# A minibinder across the helices and strands of a Nostoc S1 domain protein

The surface that this binder covered on its target, an S1 RNA-binding domain-containing protein from Nostoc, had two main parts. One was an N-terminal loop and helical stretch where aromatic rings lay among arginines. The other was a set of strands and loops bearing aromatic and basic side chains. The binder, 69 residues in four helices, reached across both. Every structure and binding verdict here came from computational prediction, not measurement.

Target sequence: MALGEFDASWYSQRRIELNKQYGLRENFIERRTPYNHSASAKARLKTLKLGQLVDGTIHGIKSYGVFINIGGYYALLHITAISQQSVEHPQQIFQVGEWVRAIITGIDVEKGRVSLSTSDLEVEPGDMLKDPLRVYEKAEEMAARYHQKVVFKLESE

Starting binder: DMEEELFYDNFDEFDRYAEAGDREKLRELFRNEEVVSIFDEIAKDATDPEILFKLELFYEVRRFFESEQ

Co-folded model of the target and the binder:
Amino acid sequence: MALGEFDASWYSQRRIELNKQYGLRENFIERRTPYNHSASAKARLKTLKLGQLVDGTIHGIKSYGVFINIGGYYALLHITAISQQSVEHPQQIFQVGEWVRAIITGIDVEKGRVSLSTSDLEVEPGDMLKDPLRVYEKAEEMAARYHQKVVFKLESE
Amino acid sequence: DMEEELFYDNFDEFDRYAEAGDREKLRELFRNEEVVSIFDEIAKDATDPEILFKLELFYEVRRFFESEQ
Repeated sequence: MALGEFDASWYSQRRIELNKQYGLRENFIERRTPYNHSASAKARLKTLKLGQLVDGTIHGIKSYGVFINIGGYYALLHITAISQQSVEHPQQIFQVGEWVRAIITGIDVEKGRVSLSTSDLEVEPGDMLKDPLRVYEKAEEMAARYHQKVVFKLESE
Repeated sequence: DMEEELFYDNFDEFDRYAEAGDREKLRELFRNEEVVSIFDEIAKDATDPEILFKLELFYEVRRFFESEQ
């Protein structure tokens, strides 16, 4: 027989067992000063909306994406959202400290999560690989199209 | 470290859905490339027992959903 479906009571028991296996005390948490959990960051988050065009500065580059400071808040531009064409590594396009313009494609106020895209701002697939400044120049027009295709559809459903 | 901050935030979301038995939210989370990328990167060189614990829980639960295409 196949394994059963995921079950919440299995999870609750498994979490207890695994916690003991790792020798962890309940409620033990070691934390650093958060980037996005300050009062000012939470206030900034409330001003952000799906489909909004934002300017930012590249804060950090990872193999899976770039962290962008969008003025009081830090967001992620995932590698799959950089261009409609395949991107091998974000450093092909971006350097730390560089100005960037992107569109908000995901926002969860409760979770404090903001996702960005430059691929949705491309006029032609691969424009971010060829000429990022051109993408940013056309960004207002492309953001308006994104709003009509995606934001309007979500609101009408 | 922003990567670790996001890891803990994402785990808390996962833990809440798993605790509630919300399979639809779990599927959505496991398909979120941003979430999975962070967990996979953290997993490459994690040594902290709390992080290892969270990683193992996350991946064990994900196995229930991996046969879904």

Binder helix 1 ran from target Phe67, on a strand, to target Tyr11 in the helical stretch. Helix 2 met target Phe6, helix 3 lay against target Tyr64 and His78, and helix 4 followed the target's N-terminal region. Each variant was made from the best design so far, called the current lead, and compared with it.

## Around target Phe6 and Tyr64

The first variant, Gly21→Ser with Leu26→Lys, was computed to be strongly unfavorable. Binder Leu26 had rested against target Phe6, while Gly21, in a binder loop, had only grazed target Phe6 and Ala8. The variant could not be placed reliably on the target. Lysine may have spoiled a hydrophobic contact, or serine may have strained a turn suited to glycine.

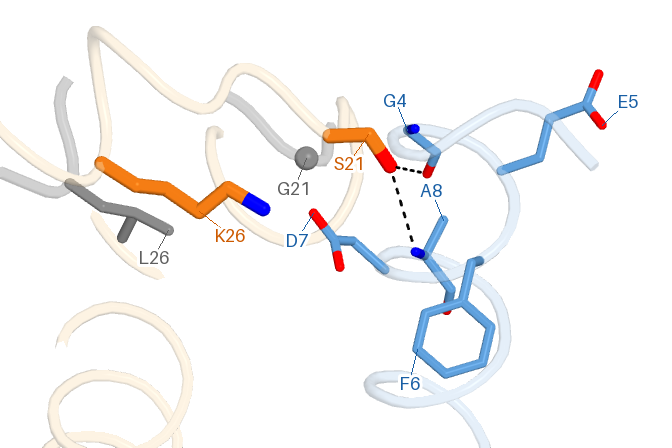
Gly21→Ser and Leu26→Lys are shown near target Phe6 and Ala8, with old side chains in gray, new ones in orange and target residues in blue. Here and below, any dashes link polar atoms that lie close in one sampled model; the discussion ignores those that don't recur across predictions.

Ile38→Trp with Leu52→Tyr was computed to be unfavorable. Binder Ile38 had leaned on target Tyr64, but the larger tryptophan found no stable partner, and binder Glu3 also lost its hold on that ring. Tyrosine at binder position 52 kept the contact with target Tyr22, so the disturbance around target Tyr64 seemed the likelier cost.

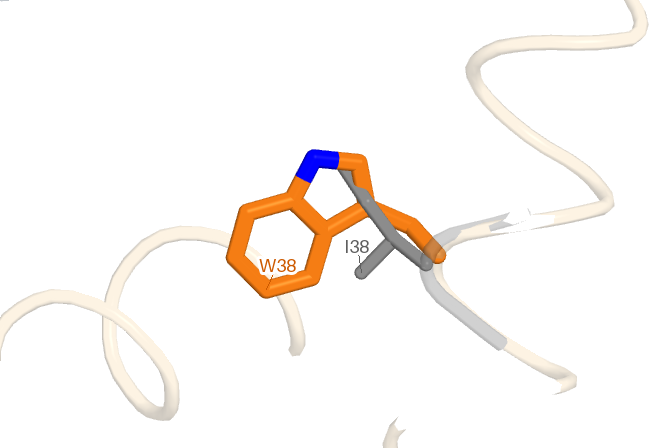
Ile38→Trp is shown with the old binder laid onto the new pose and no target residue near enough to draw.

## The strand face and the N-terminal region

Met2→Pro with Glu33→Lys was computed to be favorable, and this variant became the current lead. Binder Pro2 stayed against target Phe67 and Tyr74 and exchanged target Tyr35 for His59. Proline is well tolerated at the start of a helix, and its ring sits well on aromatic faces. Binder Lys33 kept a backbone hydrogen bond to target His78 and now lay against that residue, although the hydrogen bond to target Thr80 was gone. Either mutation could have supplied the gain.

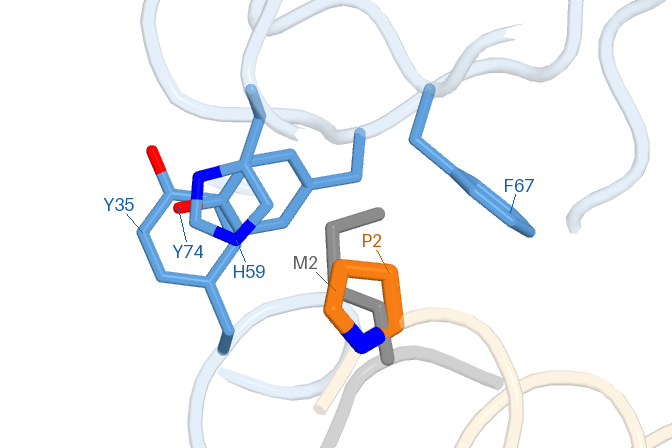
Met2→Pro is shown among target Tyr35, His59, Phe67 and Tyr74.

For Ala18→Gln with Phe64→Tyr, the computed result was unfavorable. Binder Ala18 had fitted against target Phe6 and Tyr11, whereas glutamine reached only Tyr11. Binder Tyr64 retained target Phe6 and Trp10 but lost the loop from Leu3 to Glu5, and binder Leu26 parted from target Phe6. This hydrophobic cluster may have had little room for larger, more polar groups.

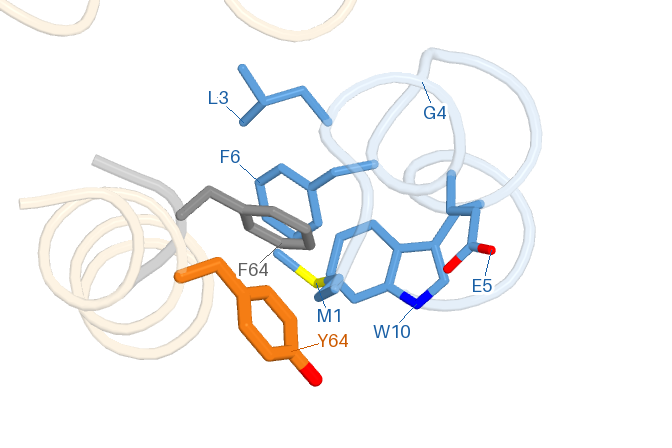
Phe64→Tyr is shown beside target Leu3, Gly4, Glu5, Phe6 and Trp10.

Glu3→Leu with Leu57→Glu was computed to be highly unfavorable, and no dependable binding arrangement emerged. Binder Glu3 had formed a salt bridge with target Lys62 and a hydrogen bond with target Tyr64, neither of which a leucine side chain can make. Binder Leu57 had nestled among target Tyr11, Arg14, Arg15 and Leu18. Nearby arginines can make glutamate look attractive, but their stems are hydrocarbon, and burying a charge there was probably costly.

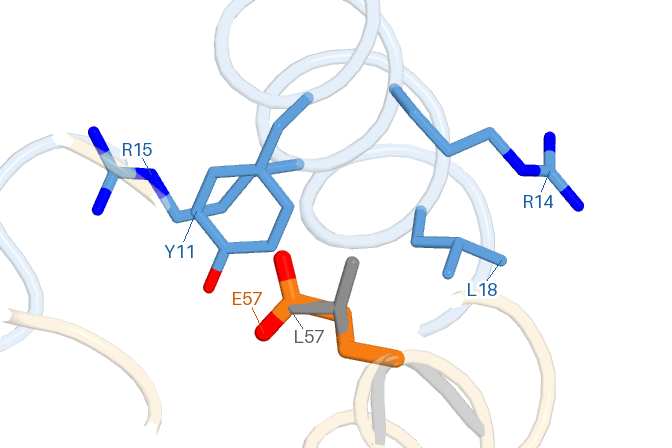
Leu57→Glu is shown near target Tyr11, Arg14, Arg15 and Leu18, with the variant laid onto the earlier design's pose.

## Binder helix 1 near target Phe67 and His37

Pairing Pro2→Thr with Phe11→Asn gave a strongly unfavorable computed outcome. Binder Thr2 kept target Phe67 but gave up His59 and Tyr74, and binder Glu3 slipped off target Phe67. Binder Phe11 had only brushed target Tyr11, and asparagine made no lasting contact. Thinner coverage of the aromatic patch was a plausible cause, though the phenylalanine may also have supported the binder's own fold.

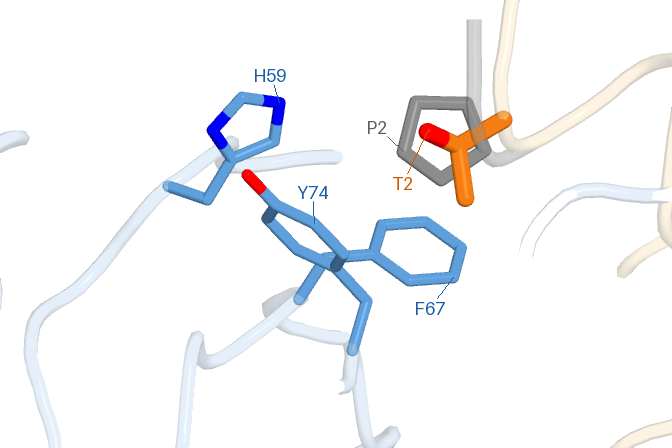
Pro2→Thr is shown with target His59, Phe67 and Tyr74.

Asp9→Glu with Glu28→Leu was computed to be unfavorable. Binder Glu9 hydrogen-bonded to target His37 as aspartate had, and binder position 28 had no regular target partner in either form. The losses lay nearby, where binder Asn10 and Glu13 let go of target Arg113, and Glu13 of target Lys111. The longer side chain may have kept its own partner by displacing its neighbors.

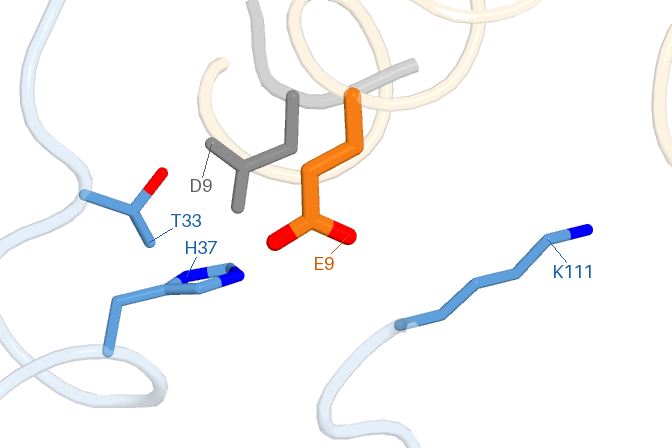
Asp9→Glu is shown with target Thr33, His37 and Lys111.

The variant carrying Asp1→Trp and Glu50→Ile was computed to be unfavorable. Both new side chains gained contacts: binder Trp1 reached target Phe67, Leu76 and Arg113, where aspartate had only skimmed Lys62, and binder Ile50 added target Phe28 to Leu24. However, the binder shifted, and its Pro2 left target His59, Phe67 and Tyr74 for Tyr64. Tryptophan appeared to compete for a patch that proline already served well.

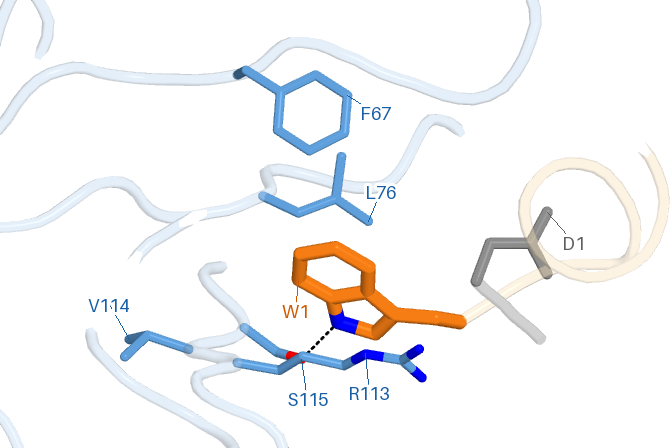
Asp1→Trp is shown near target Phe67, Leu76 and Arg113, with the old binder laid onto the new pose.

Together, Pro2→Phe and Glu3→Leu were computed to be very unfavorable. Binder Phe2 touched target Tyr35, Phe67 and Tyr74, as the original methionine had, and missed His59. Binder Leu3 still lay against target Tyr64, but without the hydrogen bond, the salt bridge to target Lys62 or the contact with target Phe67. Added hydrophobic bulk apparently could not replace those interactions.

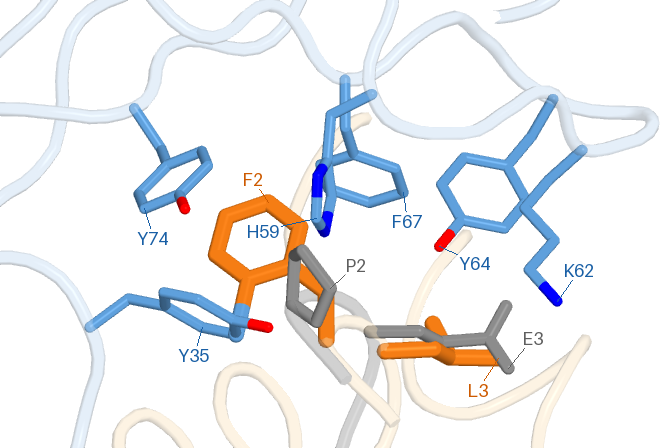
Pro2→Phe and Glu3→Leu are shown with target Tyr35, His59, Lys62, Tyr64, Phe67 and Tyr74.

## The long faces of binder helices 1 and 4

Leu6→Phe with Phe53→Glu was computed to be strongly favorable, and both mutations were carried forward. Binder Phe6 kept leucine's contact with target Phe67 and extended to target Ala75, while binder Asp1 and Pro2 picked up target Tyr35. Binder Glu53 lost target Arg15 but still lay along Leu18, Asn19, Tyr22 and Leu24, adding a hydrogen bond to the backbone of target Asn19. Fuller packing at one site and a polar anchor at the other could both have helped.

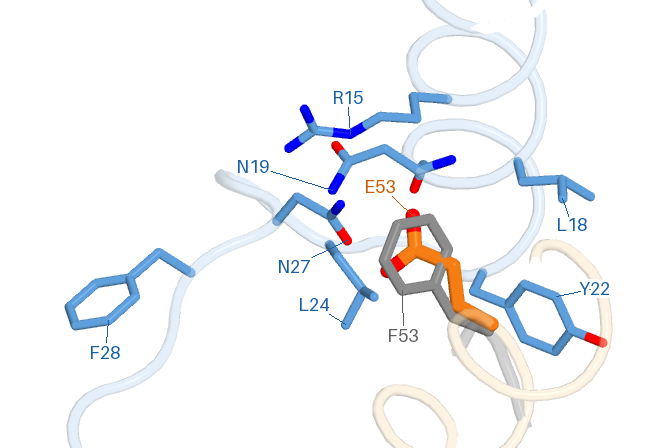
Phe53→Glu is shown with target Arg15, Leu18, Asn19, Tyr22 and Leu24.

With Asp1→Glu and Phe6→Ala, the design was computed to be far less favorable. Binder Ala6 scarcely reached target Phe67 and lost Ala75, probably leaving a gap where the ring had been. Binder Glu1 lacked the backbone hydrogen bond to target Tyr35 and only grazed target His59. The result fitted a need for bulk at binder position 6 without isolating it.

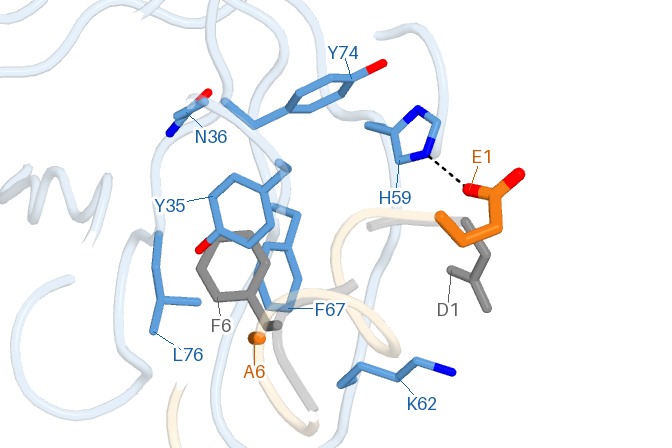
Phe6→Ala and Asp1→Glu are shown near target Tyr35, His59, Lys62 and Phe67.

Glu5→Thr and Glu19→Leu were computed to be favorable as a pair, and both entered the current lead. Binder Thr5 gave up hydrogen bonds to the backbone of target Tyr35 and Asn36 and settled against Thr33 and Tyr35. Binder Leu19 stayed on target Tyr11 and replaced a salt bridge to target Arg15 with nonpolar contact. Exposed polar bonds compete with water, which may explain why trading them for close packing paid off here.

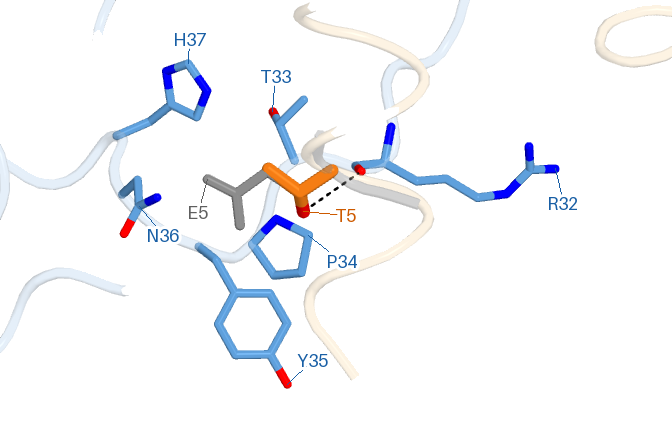
Glu5→Thr is shown along the target loop from Arg32 to His37.

## Target Trp10, Tyr11 and the Tyr35 loop

Phe14→Glu with Leu52→Val was computed to be strongly unfavorable, leaving the binder's position uncertain. Binder Phe14 had lain against target Tyr11, and binder Leu52 against target Tyr22. Glutamate put a charge where an aromatic contact had been, and valine is shorter than leucine and less suited to helices. Either could have harmed the interface or the fold.

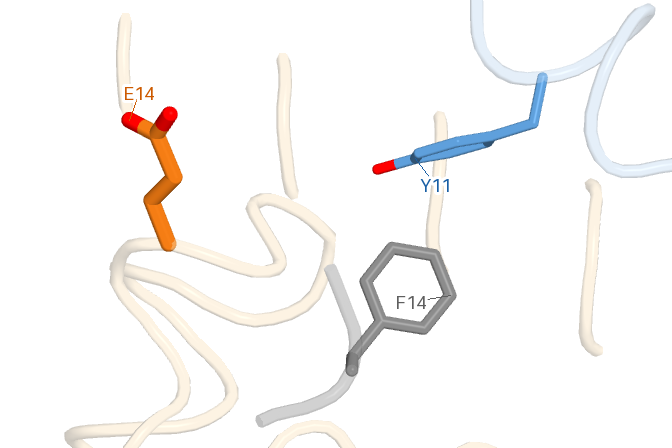
Phe14→Glu is shown beside target Tyr11, with the variant laid onto the earlier design's pose.

The combination of Asn32→Asp and Phe64→Val was computed to be unfavorable. In the current lead, binder Phe64 was surrounded by target Met1, Ala2, Gly4, Glu5, Phe6 and Trp10, of which valine retained only Glu5 and Phe6. Binder position 32 lost a faint contact with target Arg113, and binder Glu13 lost its salt bridge to that arginine. Like tyrosine earlier, valine seemed to gather the target's N-terminus less well than phenylalanine.

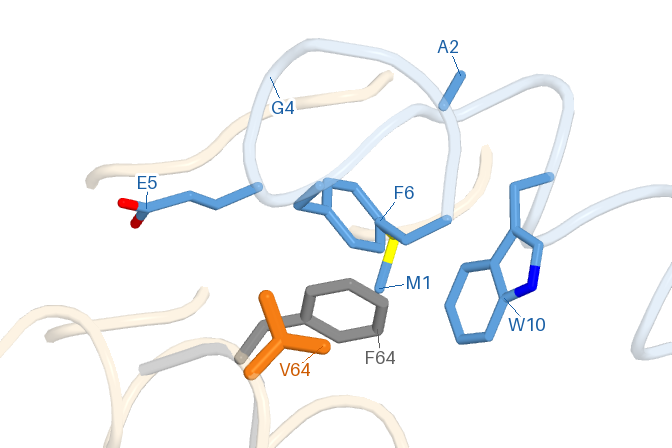
Phe64→Val is shown with target Met1, Ala2, Gly4, Glu5, Phe6 and Trp10.

Tyr8→Phe with Asp15→Glu was computed to be roughly neutral, so the current lead stayed. Binder Glu15 reproduced aspartate's hydrogen bond to target Tyr11 and salt bridge to target Arg15. Binder Phe8 sat against target Arg32 and Thr33, on a loop that tyrosine had only brushed, while binder helix 4 lost some packing with target Leu24 and Asn19. Gains and losses may have cancelled.

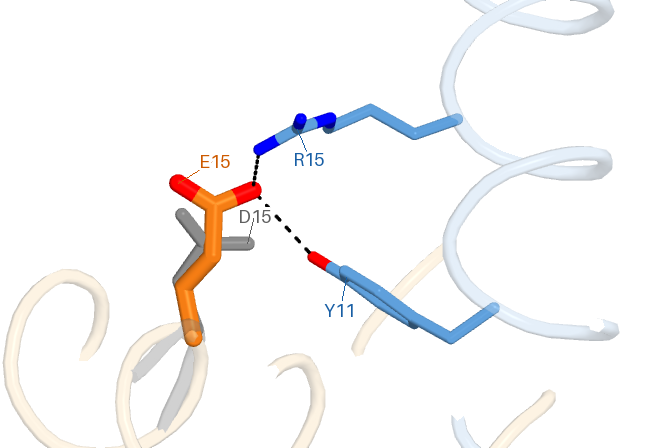
Asp15→Glu is shown with target Tyr11 and Arg15.

For Thr5→Leu with Pro49→Tyr, the computed effect was large and unfavorable. Binder Leu5 touched target Pro34 in place of Thr33 and Tyr35. Binder Asp1 and Pro2 also lost target Tyr35, and Asp1 lost a salt bridge to target Lys62, suggesting that leucine fitted this loop poorly. Binder Tyr49 kept proline's contact with target Tyr22, though it may have altered the start of helix 4.

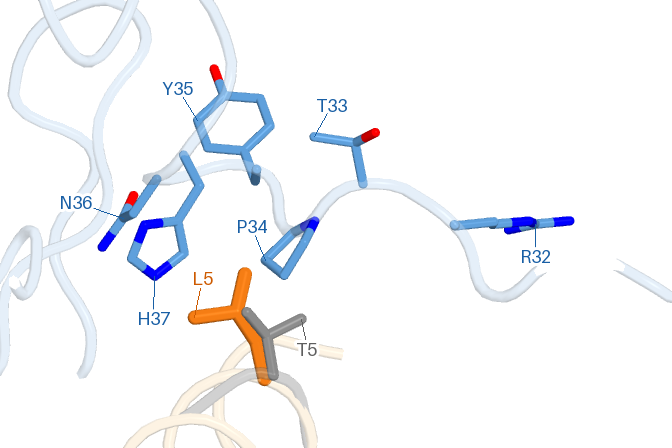
Thr5→Leu is shown beside target Thr33, Pro34, Tyr35 and their loop neighbors.

## Around target His78 and Leu18

Glu34→Asn with Ser37→Val was computed to be highly unfavorable. Binder Glu34 had stretched across target Leu76 and His78 to hydrogen-bond with Ser115, whereas the shorter asparagine hardly reached His78. Binder Val37 stayed on target Tyr64 but lacked serine's hydroxyl, and the hydrogen bond to target His78 vanished. Helix 3 had probably depended on these polar anchors.

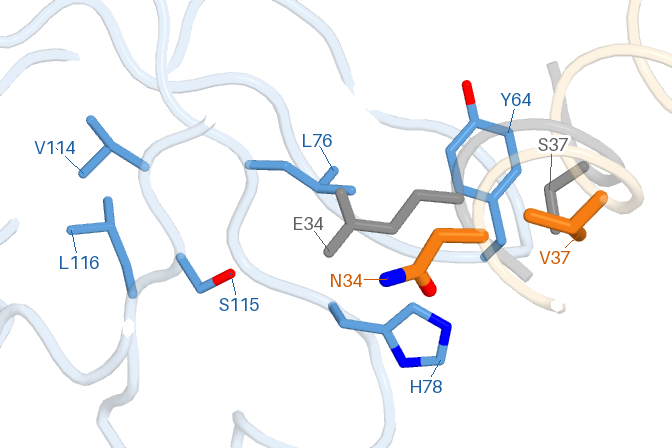
Glu34→Asn and Ser37→Val are shown with target Tyr64, Leu76, His78 and Ser115.

A variant with Phe11→Ile and Ser37→Glu was computed to be strongly unfavorable. Binder Glu37 preserved the hydrogen bond to target His78, but both it and binder Glu3 stopped lying against target Tyr64. Binder Ile11 lost phenylalanine's glancing contact with target Tyr11. These changes only partly explained so large a drop, and a structural role for binder Phe11 remained possible.

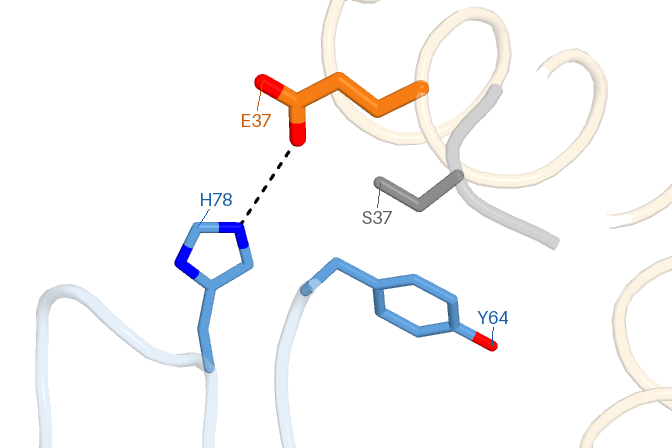
Ser37→Glu is shown with target Tyr64 and His78.

Asp1→Tyr with Leu57→Gln was computed to be very unfavorable, and the complex could not be modelled with confidence. Tyrosine removed the charge that binder Asp1 had offered target Lys62. Glutamine brought a polar amide to the site among target Tyr11, Arg14, Arg15 and Leu18. As with glutamate earlier, this suggested a need for a hydrophobic residue at binder position 57, although neither replacement was tested alone.

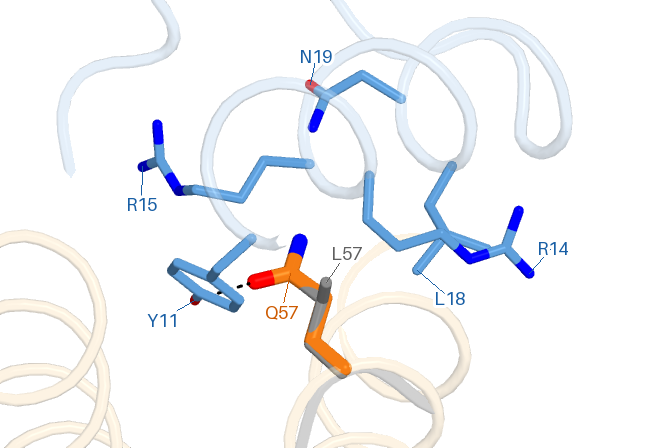
Leu57→Gln is shown near target Tyr11, Arg14, Arg15 and Leu18, with the variant laid onto the earlier design's pose.

## The whole interface

The best design carried Met2→Pro, Glu5→Thr, Leu6→Phe, Glu19→Leu, Glu33→Lys and Phe53→Glu. It was computed to be far more favorable than the start, with a confidently predicted interface.

Final binder: DPEETFFYDNFDEFDRYALAGDREKLRELFRNKEVVSIFDEIAKDATDPEILEKLELFYEVRRFFESEQ

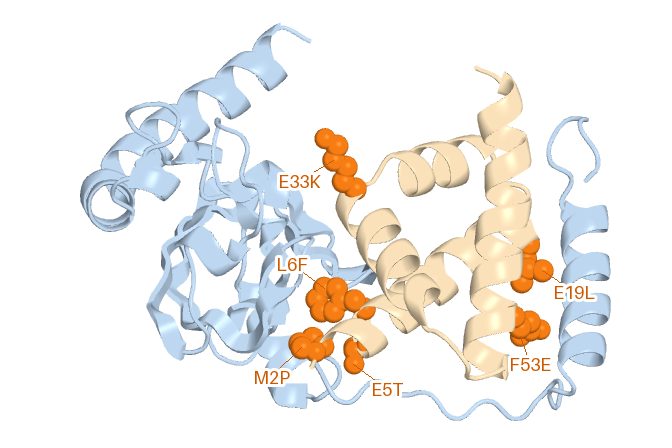
The final complex is shown with the target in pale blue, the binder in pale orange and the side chains that differ from the start as orange spheres.

Because the mutations came in pairs, each preference for a single position remained an inference. Against the target's N-terminal region, the predictions favored a hydrophobic center: binder Phe14 and Leu57 at target Tyr11, and a small Ala18 with Leu26 and Phe64 of the binder around target Phe6. Binder Leu19 extended that surface. Acidic residues lined it, with aspartate or glutamate at binder position 15 facing target Arg15, and binder Glu53 reaching the backbone of target Asn19. Binder Glu56 and Glu60 paired with target Arg14 but were never varied.

On the strands and loops, the predictions favored binder Pro2 and Phe6 against target Phe67, and a compact binder Thr5 by target Tyr35. They also favored polar side chains of the appropriate length: binder Asp1 and Glu3 for target Lys62, binder Asp9 for target His37, and binder Glu34 and Ser37, alongside Lys33, around target His78.

The changes to avoid, by these predictions, were polar groups in the hydrophobic center, smaller side chains at binder positions 6 and 64, replacement of binder Phe11, loss of the polar anchors to target Lys62, His78 and Ser115, and bulky residues that displaced their neighbors' contacts.